User: What surface does this minibinder cover on interleukin-27 subunit beta?

Target: MAPRLLLALALWAGCSPCSGREAPTQSRVWCWAFRYPMAVDCFWTLPPAANSTRPTAFIATYRLGVAAHGESQPCLQPTPEATSCTIPDVQMFSMVPYMLNVTAVHPGGSSSSFVTFVPEHIIKPDPPEGVHLRPVHGQGLRVQWEPPRSWPFPEIFSLKYWIRYKRHGAARFRQVGPIEATSFTLRAVKPHARYCVQVAARDLTDYGQSSHWSLPATASGPLGQ

Starting binder: MKKKFRSKFNLRKMKFRLKKRIKFLKKEIKNSGGSKKKENKKELIFMKIYIKKLKKPLKKEEE

Predicted complex (target, then binder):
């Protein structure tokens, strides 16, 4: 009795959450502006396992422009061994790209990698938060959410949203958007059917990329009229 | 849980950068045509909206 019900509930509740701040495929050094324009956050991976010597430290620096004589500044690392750093106080709408250089220090030598970027092109909000659902008699399923807390100026740099939803057990999502508000009523829902709902955010002016989908929320559709 | 981490960010510097972008876009619109002009006009509208939205936070900071 209980074991099959619990397993069935777990399967029916299982909307797949997405990870938040993953690297683009095939990049060894990459940056995102999760908190535009306060900062750009950058990340890198260690050399492949075939290298038997692991780095002991990293030196991360950045500058504006790719010209060799530009002044470099430290990309702020929490520790010398960290594989991430932060560029603070981002210069909005720079006419020249940023260049980040990461030097890995090994016993016996060093190696360097770099990336160039325009902060507005690497905007990627974190997913919306607090997604919750409320059945609304005669109308459908009300979805409400909040902007990601990491997005520092939602009242200035507006976000727009997409909702994806499916009946529990279905293979394909339906999607609605863009939505500028932080709520929306899904009308195309079946009475008593269970739905899995997720929300994603993107910069209103289409800079950068969309967030990953939020943590899922589930609810049943209301009785129809 | 802490409030947003945007205290002390220089809102006046942000306003200045947005104003510079607006000036740049106005110049580009004058010198462009076709889809580039349409894109620049769209961006200009958003930059003006962003400047307007800064008014309330800047007033709070001055007080």
């Amino acid at each position: 009795m209980a074991p099959r019900l619990l397993l069935a509930l777990a399967l029916w509740a299982g909307c797949s959450p997405c990870s938040g701040r993953e690297a683009p495929t095939q990049s060894r050094v990459w940056c995102w502006a999760f908190r535009y324009p306060m900062a750009v956050d950058c990340f890198w991976t260690l050399p492949p396992a075939a290298n038997s010597t692991r780095p002991t430290a990293f030196i991360a620096t950045y500058r504006l422009g790719v010209a060799a004589h530009g002044e470099s500044q430290p990309c702020l690392q929490p520790t010398p061994e960290a594989t991430s750093c932060t560029i603070p106080d981002v210069q909005m709408f720079s006419m020249v790209p940023y260049m980040l250089n990461v030097t890995a220090v090994h016993p016996g030598g060093s190696s360097s990698s770099f990336v160039t970027f325009v902060p507005e092109h690497i905007i990627k909000p974190d997913p919306p938060e607090g997604v919750h659902l409320r059945p609304v008699h005669g109308q459908g399923l009300r979805v409400q959410w909040e902007p990601p807390r990491s997005w520092p100026f939602p009242e200035i740099f507006s976000l727009k949203y997409w909702i994806r939803y499916k009946r529990h057990g279905a293979a394909r999502f339906r999607q609605v958007g863009p939505i500028e508000a932080t709520s929306f009523t899904l009308r195309a829902v079946k009475p008593h059917a269970r739905y899995c709902v997720q929300v994603a955010a993107r910069d209103l002016t289409d800079y950068g990329q969309s967030s990953h989908w939020s943590l899922p929320a589930t609810a049943s559709g209301p009785l129809g009229q | 849980m802490k409030k947003k981490f945007r205290s002390k960010f220089n809102l006046r510097k942000m306003k200045f950068r947005l104003k510079k972008r607006i000036k740049f876009l106005k110049k580009e619109i004058k010198n462009s045509g076709g889809s580039k002009k349409k894109e620049n006009k769209k961006e200009l509208i958003f930059m003006k909206i962003y400047i307007k939205k800064l008014k309330k936070p800047l007033k709070k900071e001055e007080e």

Model: It covers a patch made mostly of loops, where the target's nonpolar P37, M38, M92, F93, M95, F153, I156 and F157 lie among polar and acidic residues. The binder's first helix rests against target M92 and F153, and its second against target I156 and T205. All structures and binding outcomes here are computed estimates, and none has been measured. Each variant is built on and compared with the incumbent, the best design so far.

User: What do F5->M, L11->N, F46->L and L54->M do together?

Model: They are predicted to be damaging. Binder position 11 loses its packing on target F153, and position 46 keeps target T205 but loses L204. Binder E43 also loses its hydrogen bond to target Y207. Reduced nonpolar coverage may contribute, but no swap can be singled out.

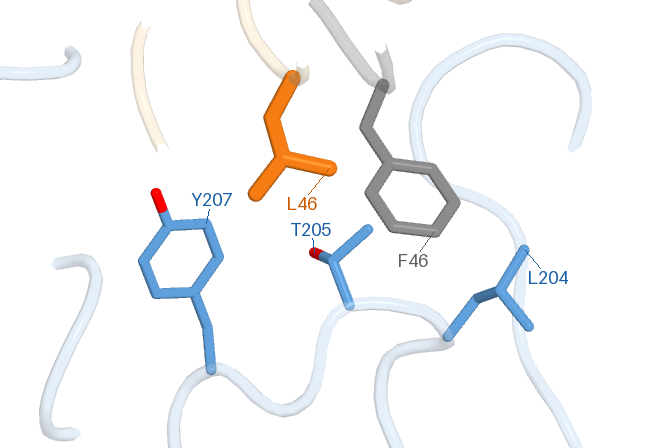
Binder F46->L near target L204, T205 and Y207, with the old side chain gray, the new one orange and target residues blue. In every panel, a dashed line is a polar contact in that particular model; a bond that most other predictions lack is treated as absent in the text.

User: What about R17->K with L18->I?

Model: The pair is predicted to be damaging. In the incumbent, both first-helix residues touch target M92, and binder R17 hydrogen-bonds to its backbone. The swaps preserve charge and greasiness while changing shape, but the variant cannot be placed reliably, so the cause is unclear.

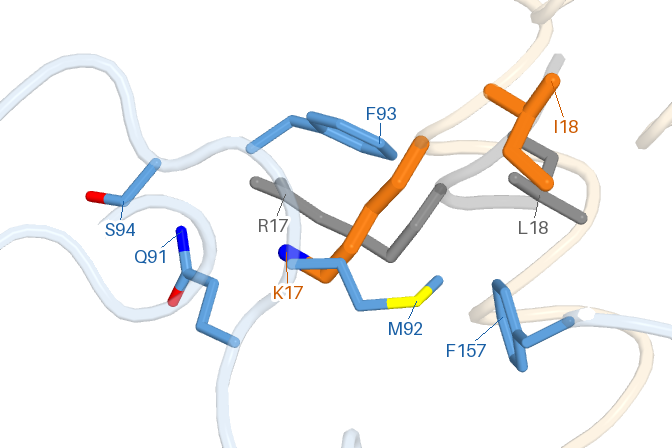
Binder R17->K and L18->I near target Q91, M92 and F93.

User: And F24->M alone?

Model: This swap is predicted to be damaging. Binder F24 lies against target M95. A flat ring may suit that methionine better than a flexible chain does, though there is no dependable model of the new complex.

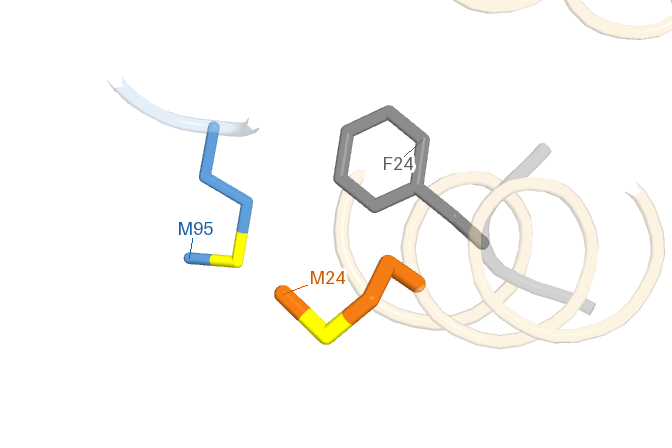
Binder F24->M beside target M95.

User: How do F9->V and L54->F fare?

Model: The predicted effect is damaging. Binder F9 starts against target P37, M38 and F153, and binder L54 against target I156. One side chain shrinks while the other grows, and the variant's uncertain placement leaves their roles unresolved.

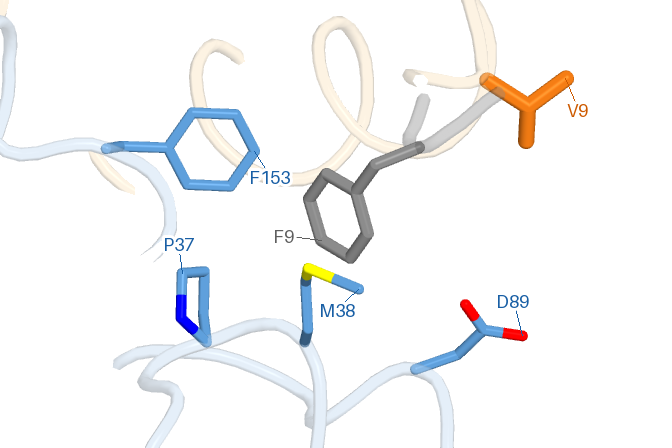
Binder F9->V, laid onto the incumbent's pose, near target P37, M38 and F153.

User: What does L54->K do?

Model: It is predicted to be damaging. A charged side chain replaces the second-helix leucine touching target I156. That isoleucine plausibly prefers a nonpolar neighbor, although where the lysine settles is uncertain.

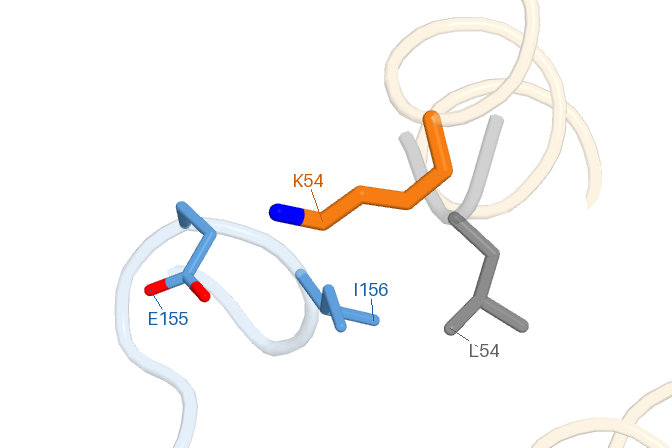
Binder L54->K, overlaid on the incumbent's pose, near target E155 and I156.

User: What about F9->I, F24->I, K53->N and P57->E?

Model: Together they are predicted to be damaging. The binder gives up two contacting rings and a lysine that hydrogen-bonds to target S158. With four swaps and no trustworthy arrangement, the cause stays open.

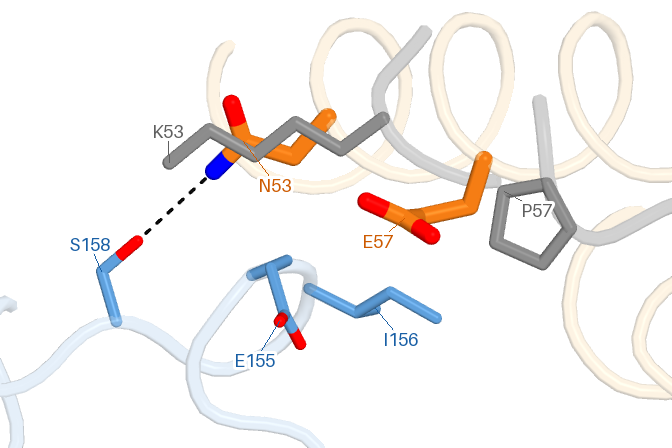
Binder K53->N and P57->E near target E155, I156 and S158.

User: And R6->W with F9->L?

Model: This variant is predicted to be damaging. Binder R6 touches target F153 and forms a salt bridge with target E155, which tryptophan cannot do. Binder position 9 also loses its ring. Either could matter, and the new contacts are unresolved.

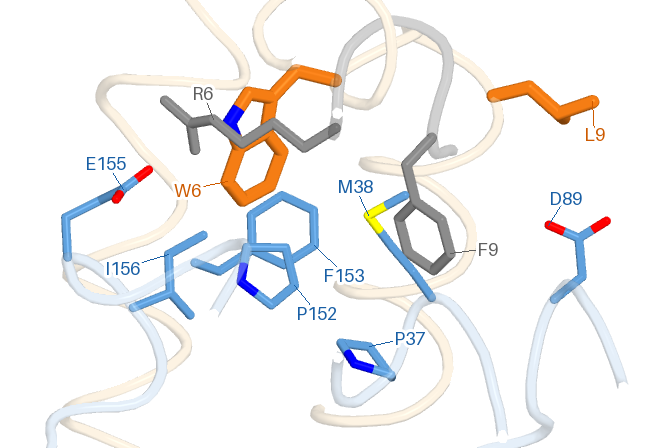
Binder R6->W and F9->L, laid onto the incumbent's pose, near target M38, F153 and E155.

User: What happens with F9->Q, M14->G, E43->Q and K53->R?

Model: The set is predicted to be severely damaging. Binder M14 reaches target P37, M92, F153, I156 and F157. Glycine removes that side chain and tends to destabilize helices, making it a reasonable suspect. However, it is not tested alone, and no reliable complex emerges.

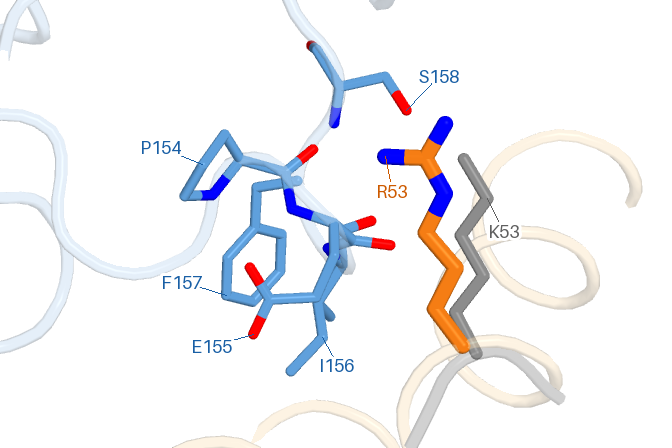
Binder K53->R, overlaid on the incumbent's pose, near target E155, I156 and S158.

User: How about F46->T with P57->E?

Model: The pair is predicted to be advantageous, and both swaps enter the incumbent. Binder T46 keeps contact with target T205 but not L204. Binder E57 lies against target E155 and I156, which proline only grazed. Removing proline may help the second helix, but neither swap is isolated. The gain comes despite neighboring negative charges and the loss of binder F9's packing.

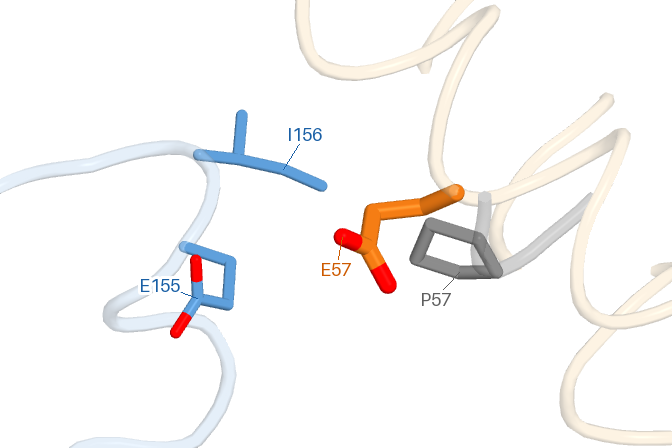
Binder P57->E near target E155 and I156.

User: What do K13->L and R21->K do?

Model: They are predicted to be strongly damaging. Binder position 13 loses its salt bridge to target D89, while binder K21 keeps target F93 and adds M95. These modest contact changes do not readily explain so large a setback.

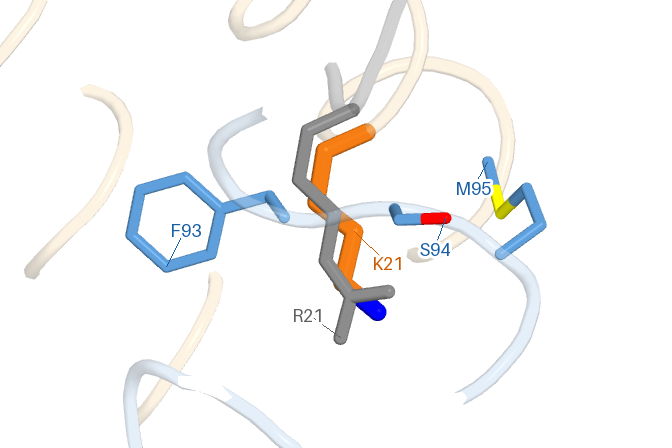
Binder R21->K near target F93, S94 and M95.

User: And K53->N alone?

Model: The predicted effect is severely damaging. Binder position 53 still touches target I156, but trades its hydrogen bond to target S158 for one to the I156 backbone. Losing the S158 bond may matter, as may removing a positive charge near binder E57. New contacts elsewhere, including a bond from binder Y50 to target D203, do not compensate.

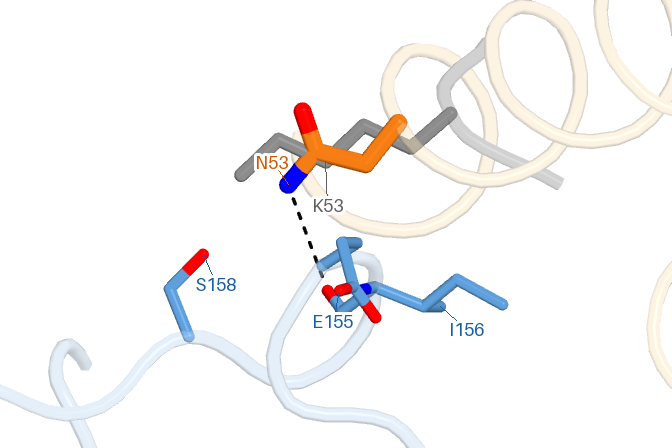
Binder K53->N near target E155, I156 and S158.

User: What about R17->Q?

Model: This swap is predicted to be advantageous and is carried forward. The incumbent's arginine rests on target Q91 and M92. Glutamine keeps the Q91 contact and hydrogen-bonds to the M92 backbone, so a shorter, neutral side chain may fit this loop better. Binder L54 also regains target I156, while binder K13 loses its salt bridge.

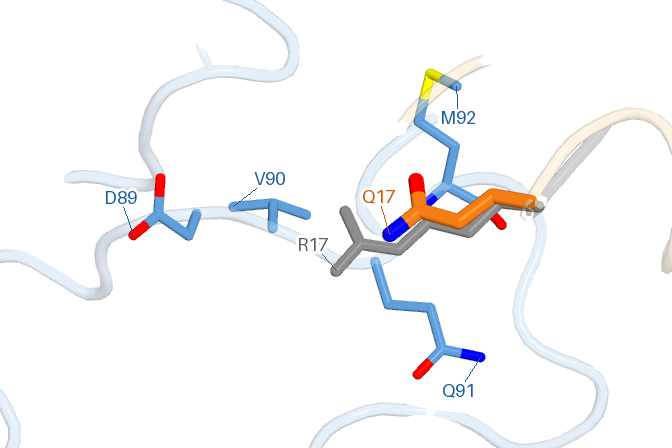
Binder R17->Q near target D89, Q91 and M92.

User: How do M14->F, R21->Q, L25->H and K53->N fare?

Model: The combination is predicted to be advantageous, and all four join the incumbent. Binder F14 keeps target P37, M92, F153 and F157 and adds M38, plausibly filling this nonpolar patch more fully. Binder Q21 stays on target F93, and binder H25 reaches target F93 and M95, where leucine made no lasting contact.

Binder N53 now hydrogen-bonds to both target S158 and the I156 backbone, and binder K13 regains target D89. No single swap earns the credit, but one that is damaging alone can evidently belong to a favorable set.

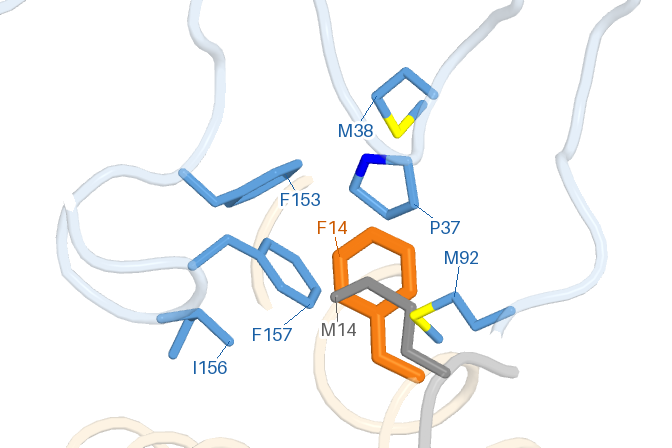
Binder M14->F near target P37, M38, M92, F153 and F157.

User: What about H25->K with N53->W?

Model: That pairing is predicted to be damaging. Binder position 25 lets go of target F93 and M95. Binder W53 still touches target I156 but makes neither of asparagine's hydrogen bonds. Bonds from binder T46 to target T205 and from binder Y50 to target D203 also vanish, so both helices may contribute.

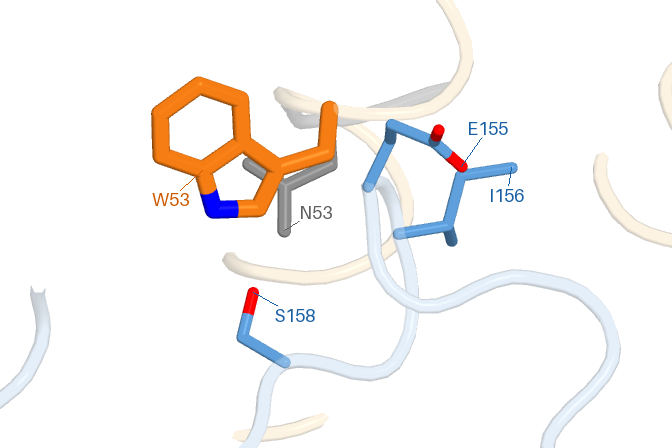
Binder N53->W near target E155, I156 and S158.

User: And S7->M, N10->V, Q17->W and T46->V?

Model: These are predicted to be tolerated, with no clear change, so the incumbent stays. Binder W17 adds target Q91 and a bond to the M92 backbone. Binder V46 keeps threonine's packing without its hydrogen bond, binder V10 loses target M38, and binder M7 makes no stable contact. Binder Y50 and N53 each lose a hydrogen bond too. Gains and losses may cancel.

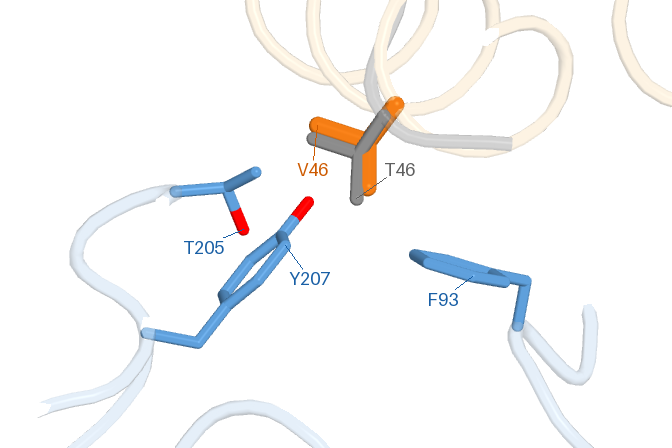
Binder T46->V near target F93, T205 and Y207.

User: What do K13->H and Q17->I do?

Model: The pair is predicted to be tolerated, about level with the incumbent, and is not kept. Binder I17 touches target M92 as glutamine does. Binder position 13 loses its salt bridge to target D89, suggesting that this bridge is dispensable here.

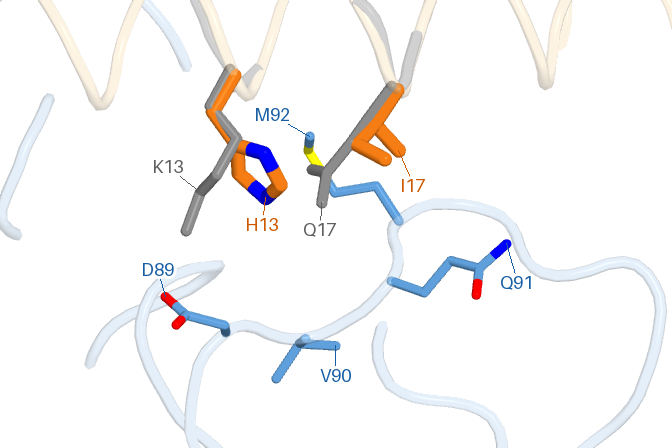
Binder Q17->I and K13->H near target D89, Q91 and M92.

User: How about S7->D?

Model: It is predicted to be tolerated but neutral, leaving the incumbent in place. Binder D7 lies against target F153, which serine only brushes. A charged group probably gains little from that nonpolar ring.

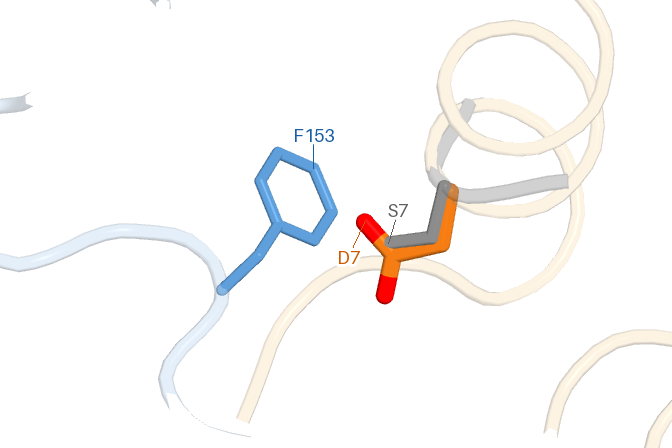
Binder S7->D beside target F153.

User: Which design is best overall, and what does this target want?

Model: The best is the incumbent: MKKKFRSKFNLRKFKFQLKKQIKFHKKEIKNSGGSKKKENKKELITMKIYIKNLKKELKKEEE

It carries M14->F, R17->Q, R21->Q, L25->H, F46->T, K53->N and P57->E. Together these are predicted to be strongly advantageous over the start, and the interface is modelled with confidence.

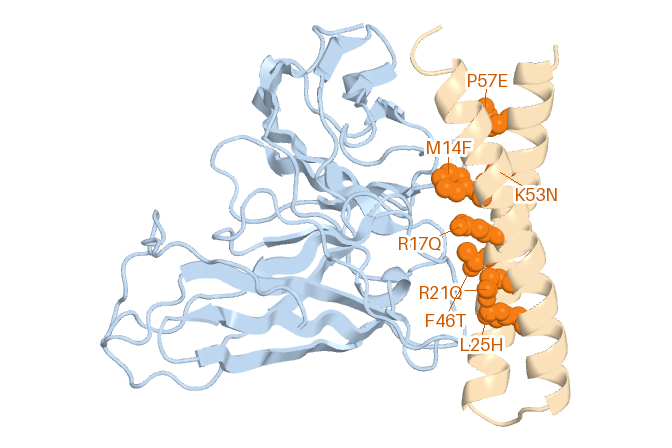
The whole final complex, with the target pale blue, the binder pale orange and side chains that differ from the start as orange spheres.

The predictions favor broad nonpolar coverage supported by hydrogen bonds. On the first helix, that means a large hydrophobic residue at binder position 14 against target M38, M92, F153 and F157, leucines at binder 11 and 18, and rings at binder 24 and 25 against target M95. Binder position 17 favors glutamine over arginine and accepts other neutral residues in combination.

On the second helix, the favored design has a small side chain at binder 46 against target T205 and Y207, binder Y50 spanning target F93, F157 and D203, and a nonpolar binder 54 on target I156. Binder 53 does best when it can hydrogen-bond to target S158, and glutamate replaces proline at binder 57.

The predictions argue against lysine at binder 54, methionine at 24, and asparagine at 53 without accompanying swaps. Less directly, they also discourage glycine at binder 14 and pairing lysine at 25 with tryptophan at 53.